The target is a YCII-related domain-containing protein from Demequina.

Target sequence: MSLYAIHYTYDERADERAALRPEHLAHFRALADAGKVPAIGRYGDDLHPGALIIVDVDSLDEATAIVTEDPYVRAGLVPEHGIREWPAFGAWPGRDFPA

Starting minibinder: SLAAVLFRRLDRLEKAESEEERKRLTRAILIFYEAYQRRKAAGEEVGDPEYDEESEKALEEKVKKVLQ

Modelled complex:
Amino acid sequence: MSLYAIHYTYDERADERAALRPEHLAHFRALADAGKVPAIGRYGDDLHPGALIIVDVDSLDEATAIVTEDPYVRAGLVPEHGIREWPAFGAWPGRDFPA
Amino acid sequence: SLAAVLFRRLDRLEKAESEEERKRLTRAILIFYEAYQRRKAAGEEVGDPEYDEESEKALEEKVKKVLQ
Repeated sequence: MSLYAIHYTYDERADERAALRPEHLAHFRALADAGKVPAIGRYGDDLHPGALIIVDVDSLDEATAIVTEDPYVRAGLVPEHGIREWPAFGAWPGRDFPA
Repeated sequence: SLAAVLFRRLDRLEKAESEEERKRLTRAILIFYEAYQRRKAAGEEVGDPEYDEESEKALEEKVKKVLQ
């Protein structure tokens, strides 16, 4: 298993995202309950709205499926996204410094 | 609201001038409508307070035409 960093870029359609947000959150809540989403959040700046989603999964294919099945992505509300393997360390819940 | 977003997307589809834009709008409409139907079947709110039975019929008729 490895961590993957998923970057969403949003555009001006905040009202459409708000309308579909319950479905979007349900998708990630289910994954978080399964231990697969250690962190998720919107970027805090106003210049480049987007989100960072950290997933703990077995492969890039699994991370890709998480993105493609997200209601936001299915509805075309995410103009750009990226997925990068991110084998990070630290005091984050669910991950320890390597031995 | 879901109903408000659907009406706006349907209006933009009516005015779309390219096949690529029509395809993107249609795909989005279907995803929003799936959520609309699911929440409506669950007894959840799908529209603003002014959303009435007449508006509901108009919305569903417009989406049906898109699905043809």

All structures and binding outcomes described here were computed rather than measured.

## Round 1: positions 5, 28 and 38

Mutating the binder's Val5 to Gly, Ala28 to Pro and Arg38 to Gln gave a variant predicted to bind far worse than the starting design. Val5, in helix 1, had packed against the target's Glu16. In helix 2, Ala28 had grazed target Ala75, and Arg38 had formed a salt bridge with target Glu23. The variant could not be placed reliably on the target. Glycine and proline both tend to destabilize helices and glutamine lacks arginine's charge, so any of the three could have contributed.

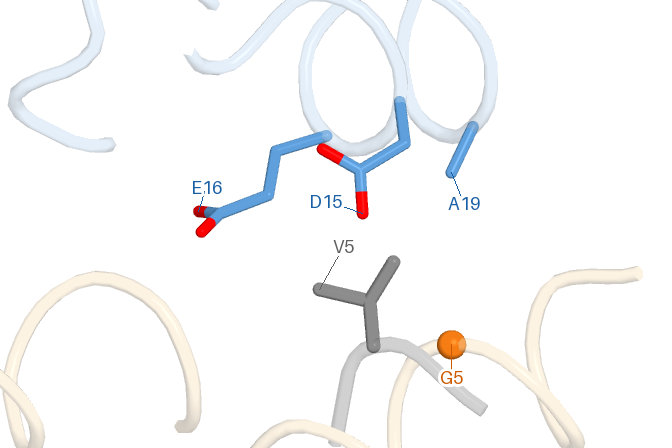
Val5 to Gly near target Asp15, Glu16 and Ala19, with the old side chain gray, the new one orange and the target's residues blue. Dashes in these pictures mark polar contacts in a single prediction; the discussion ignores those that don't recur across predictions.

## Round 2: positions 9, 35 and 39

Arg9 to Gly, Ala35 to Leu and Arg39 to Leu were together predicted to worsen binding, and the pose became uncertain. Arg9 had paired with the target's Glu16, and Ala35 had rested against its Glu23. Arg39 had formed a salt bridge with that same Glu23, packed against target Pro22 and hydrogen-bonded to the backbone of target Ala19. Stripping positive charge from an acidic surface was a plausible cause. The starting design remained the running best.

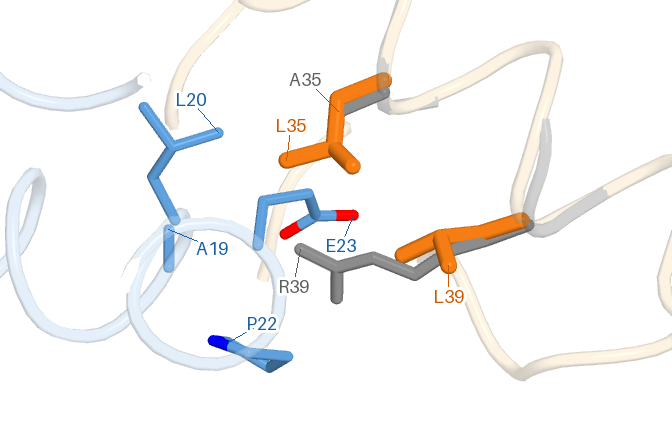
Arg39 to Leu and Ala35 to Leu, laid onto the earlier pose beside target Ala19, Leu20, Pro22 and Glu23.

## Round 3: positions 9 and 35

With Arg9 to Met and Ala35 to Tyr, the binder was predicted to bind better and became the running best. Alanine had reached only the target's Glu23, whereas tyrosine also packed against Leu20 and Pro71 and hydrogen-bonded to Arg74. Met9 traded the salt bridge with target Glu16 for packing and removed a positive charge from beside target Arg13. The aromatic ring's wider reach probably helped, although this round could not separate the two mutations.

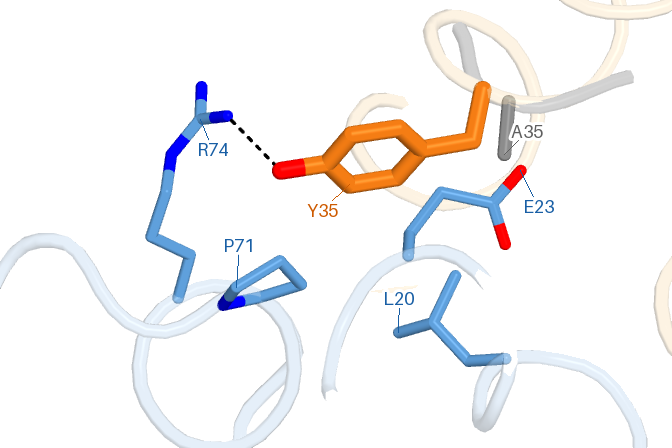
Ala35 to Tyr among target Leu20, Glu23, Pro71 and Arg74.

## Round 4: positions 24 and 39

The pair Arg24 to Ser and Arg39 to Asn was predicted to bind far worse and was dropped. No dependable pose emerged. Arg24 had sat near the like charge of the target's Arg13, so its removal might have seemed harmless. Arg39, however, had engaged target Glu23 and the Ala19 backbone, and short, neutral asparagine was unlikely to do the same. That loss was the likelier explanation, though it was not tested alone.

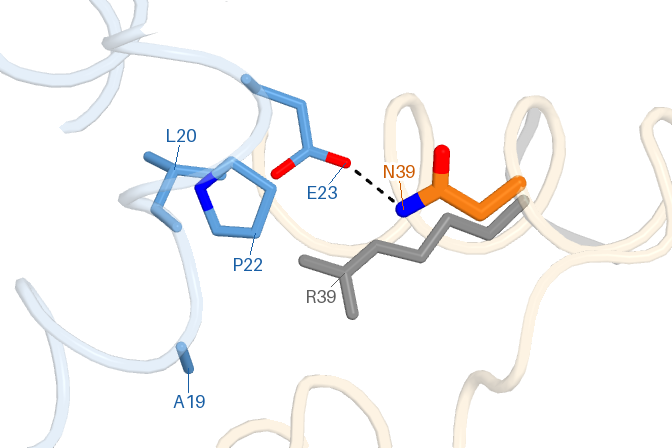
Arg39 to Asn near target Ala19, Leu20, Pro22 and Glu23.

## Round 5: position 28

Ala28 to Glu, on its own, made predicted binding far worse and was not kept. The alanine had only brushed the target's Ala75, and the variant had no trustworthy pose, so the contacts did not explain the result. A larger, charged side chain may have been hard to accommodate in this version of the binder.

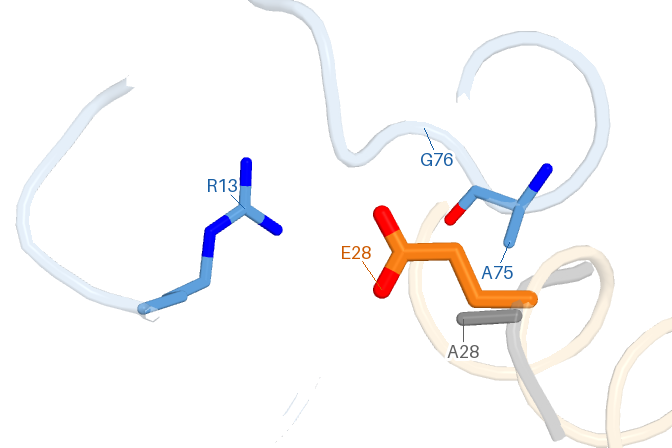
Ala28 to Glu, laid onto the earlier pose near target Arg13, Ala75 and Gly76.

## Round 6: position 8

After Arg8 to Lys, the binder was predicted to bind about as well as the running best, which stayed in place. Both side chains formed a salt bridge from helix 1 to the target's Asp15, suggesting that either long, positive residue could do this job.

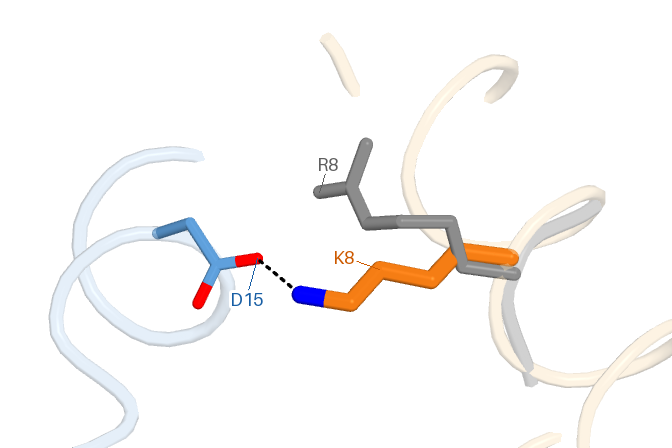
Arg8 to Lys beside target Asp15.

## Round 7: positions 9, 30 and 31

Met9 to Lys, Leu30 to Ala and Ile31 to Val produced a design predicted to bind far better, the new running best. Methionine had merely packed against the target's Glu16, while lysine restored a salt bridge there, despite lying near target Arg13. Position 30 had no lasting target contact before or after, and Val31 packed against target Arg74 and Ala75 as isoleucine had. The salt bridge was the most visible gain, but the smaller side chains in helix 2 may also have improved the fit.

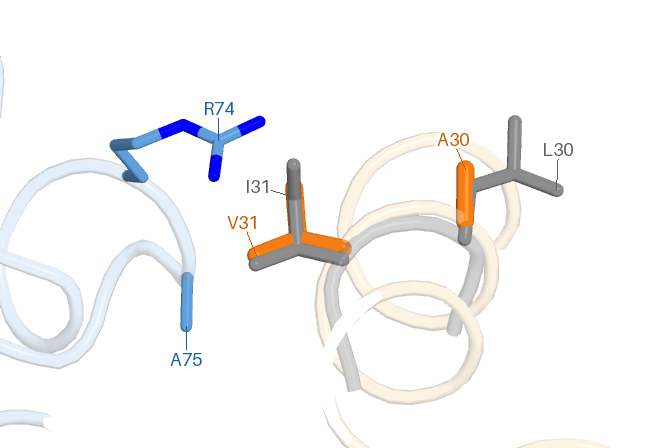
Ile31 to Val and Leu30 to Ala, with target Arg74 and Ala75.

## Round 8: position 8

Arg8 to Lys, tried on the new running best, left predicted binding essentially unchanged. Lysine kept arginine's salt bridge with the target's Asp15 and also reached Glu16. The added contact brought no clear benefit, and Arg8 was retained.

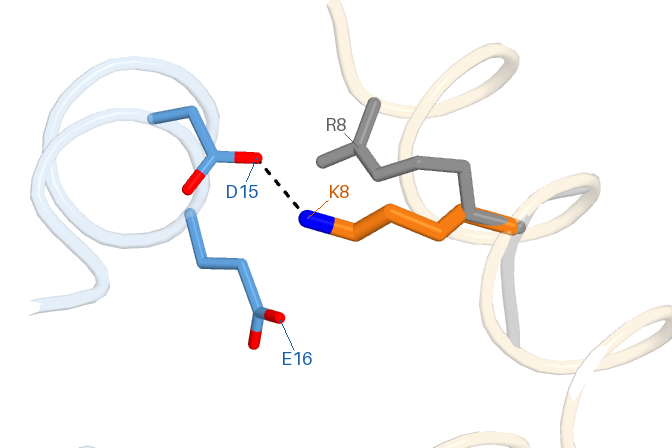
Arg8 to Lys beside target Asp15 and Glu16.

## Round 9: position 28

This time Ala28 to Glu was predicted to bind better, and the variant became the running best. Where alanine had grazed the target's Ala75, glutamate formed a salt bridge with its Arg13, although it also approached the like charge of Glu16. The pose shifted. Binder Ser1 gained a backbone hydrogen bond with target Ala19, Val5 moved from Glu16 onto Leu20, and Arg8 packed against Asp15. Binder Leu2 left Ala19, and Val31 left Arg74.

The same mutation had been strongly unfavorable in round 5, and the two backgrounds differed only at positions 9, 30 and 31. Perhaps Lys9 offset the repulsion from target Glu16, or the smaller helix 2 residues allowed the shift.

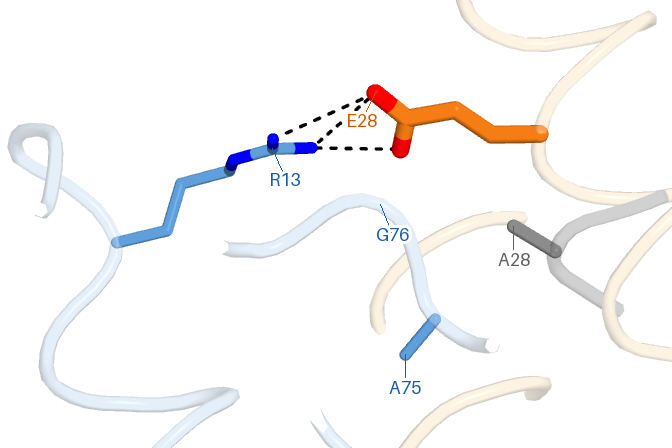
Ala28 to Glu near target Arg13, Ala75 and Gly76.

## Round 10: position 35

Reverting Tyr35 to Ala was predicted to make binding far worse, so tyrosine stayed. Its ring had packed against the target's Pro71 and Arg74, while alanine reached only Glu23. The binder also moved, giving up the Ser1, Val5 and Arg8 contacts gained in round 9. As a lone mutation, this tied the loss to position 35 and suggested that the ring helped hold the whole pose.

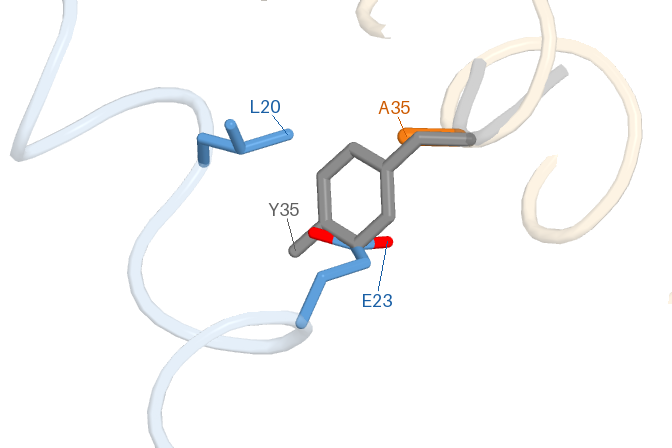
Tyr35 to Ala near target Leu20 and Glu23, with the old binder laid onto the new pose.

## Round 11: positions 5, 9 and 32

A variant carrying Val5 to Ile, Lys9 to Leu and Phe32 to Thr was predicted to bind far worse and was set aside. In a shifted pose, Ile5 lay against the target's Asp15, Glu16 and Ala19, missing the Leu20 that valine had reached. Leu9 only skimmed target Glu16, losing lysine's salt bridge and its hydrogen bond to the Ala75 backbone. Phe32 had covered target Leu20, Arg74 and Ala75, but threonine scarcely reached Ala75. Lost charge pairing and lost hydrophobic packing probably both mattered.

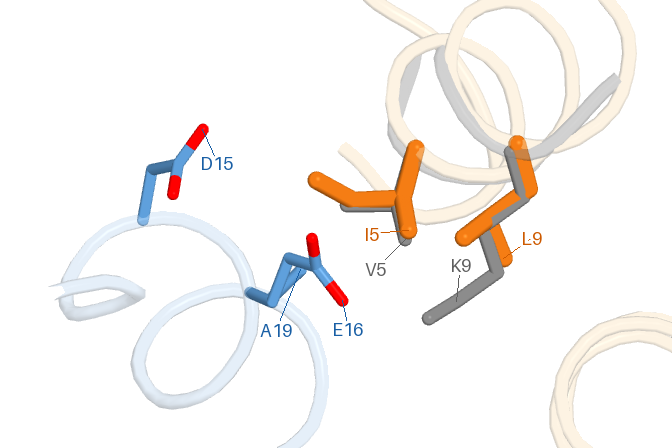
Val5 to Ile and Lys9 to Leu near target Asp15, Glu16 and Ala19, with the old binder laid onto the new pose.

## Round 12: position 12

The single mutation Arg12 to Tyr was predicted to bind worse than the running best. From helix 1, arginine had packed against the target's Arg13 and formed salt bridges with Asp15 and Glu16. Tyrosine made no consistent contact, and the pose shifted. This acidic patch apparently suited a flexible, positive side chain better than a neutral ring, and Arg12 was kept.

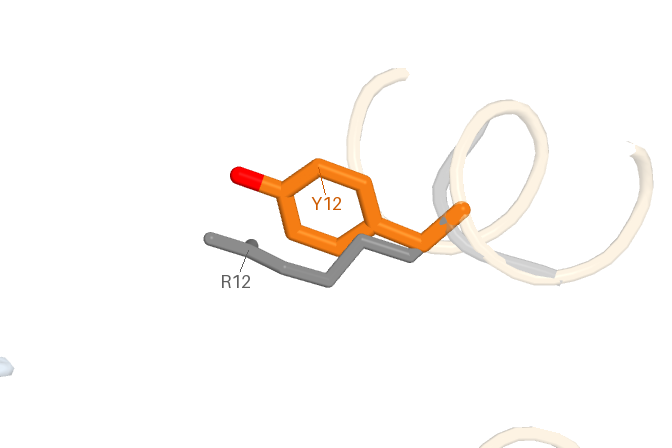
Arg12 to Tyr, with the old binder laid onto the new pose and no target residue close enough to be drawn.

## Round 13: positions 8, 35 and 38

Combining Arg8 to Ile, Tyr35 to Phe and Arg38 to Ile also gave worse predicted binding, leaving the running best unchanged. Ile8 lost arginine's hold on the target's Asp15 and Glu16. In the altered pose, Phe35 packed against target Leu20, Glu23 and Pro71 but not Arg74. Ile38 made no steady contact, where arginine had sat near the like charge of target Arg74. Any relief from that repulsion seemed outweighed by the other changes, and the value of tyrosine's hydroxyl remained unresolved.

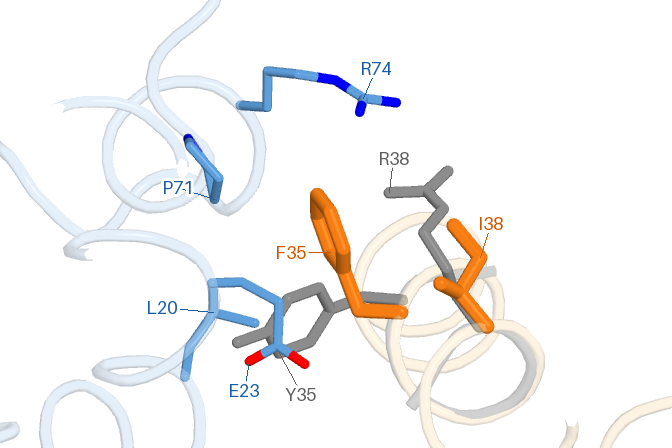
Tyr35 to Phe and Arg38 to Ile near target Leu20, Glu23, Pro71 and Arg74, with the old binder laid onto the new pose.

## Round 14: positions 8 and 28

With Arg8 to Gly and Glu28 to Asp, the binder was predicted to bind far worse, and neither mutation was kept. Gly8 had no side chain to offer the target's Asp15 and Glu16. Asp28 retained the negative charge but lost the salt bridge with target Arg13, plausibly because it was shorter. Binder Arg12 also lost its pairing with Asp15, and a new salt bridge from binder Glu34 to target Arg74 did not compensate.

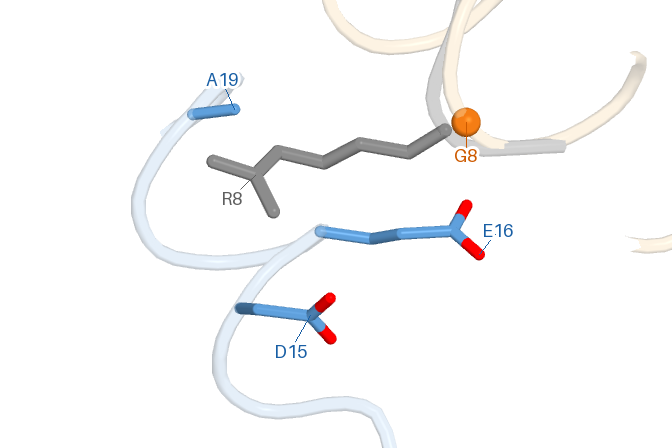
Arg8 to Gly near target Asp15, Glu16 and Ala19.

## Round 15: positions 5, 12 and 38

Val5 to Ile, Arg12 to Val and Arg38 to Trp yielded a variant predicted to bind far worse, and it was discarded. Its placement was too uncertain to assign new contacts. Val5 had packed against the target's Ala19 and Leu20, and Arg38 had lain near its Arg74. Losing Arg12's salt bridges with target Asp15 and Glu16 probably hurt, as in round 12, and the added bulk at positions 5 and 38 may have contributed.

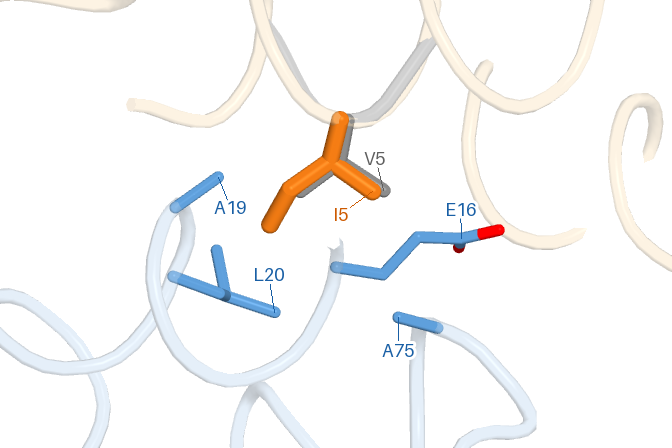
Val5 to Ile, laid onto the earlier pose near target Glu16, Ala19, Leu20 and Ala75.

## Round 16: positions 1, 4 and 28

Predicted binding was far worse with Ser1 to Thr, Ala4 to Arg and Glu28 to Gln. Thr1 lost serine's backbone hydrogen bond to the target's Ala19 as the pose shifted. Ala4 had lightly touched that residue, while Arg4 found no stable partner. Gln28 only brushed target Arg13 and Ala75, without glutamate's salt bridge. Together with round 14, this suggested that position 28 benefited from both length and charge, although neither round isolated it.

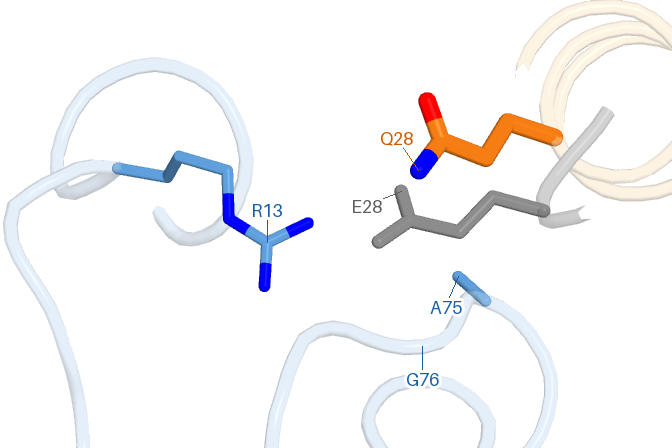
Glu28 to Gln near target Arg13, Ala75 and Gly76.

## The final design

The round 9 design was the best overall, with a confidently modelled interface and far better predicted binding than the start. It carried Arg9 to Lys, Ala28 to Glu, Leu30 to Ala, Ile31 to Val and Ala35 to Tyr.

Final sequence: SLAAVLFRKLDRLEKAESEEERKRLTREIAVFYEYYQRRKAAGEEVGDPEYDEESEKALEEKVKKVLQ

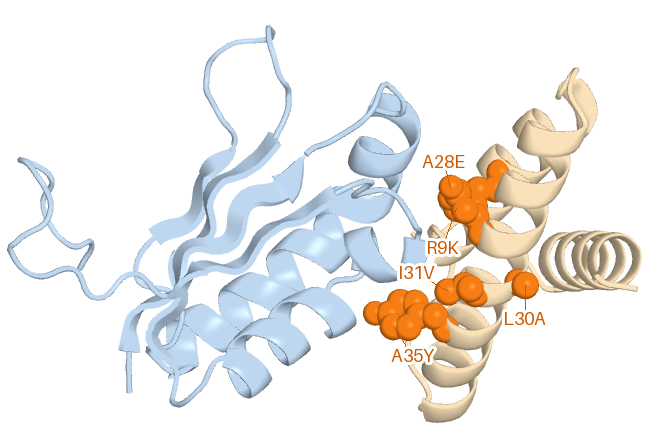
The final complex, with the target pale blue, the binder pale orange and the side chains that differ from the start as orange spheres.

The predictions favored long, positive side chains at binder positions 8, 9 and 12, facing the target's Asp15 and Glu16. Arginine and lysine served equally at position 8, while Lys9 also reached the backbone of target Ala75. Glutamate at position 28 paired with target Arg13, but helped only once Lys9, Ala30 and Val31 were present.

For packing, the predictions favored tyrosine at position 35, against target Pro71 and Arg74. Less directly, they supported Phe32 across target Leu20, Arg74 and Ala75, and Val5 against Ala19 and Leu20.

The clearest changes to avoid were shrinking Tyr35 to alanine and replacing Arg12 with tyrosine. Variants that put glycine or proline into the helices, replaced Arg39, or shortened or neutralized Glu28 were also predicted to bind worse, though always alongside other mutations.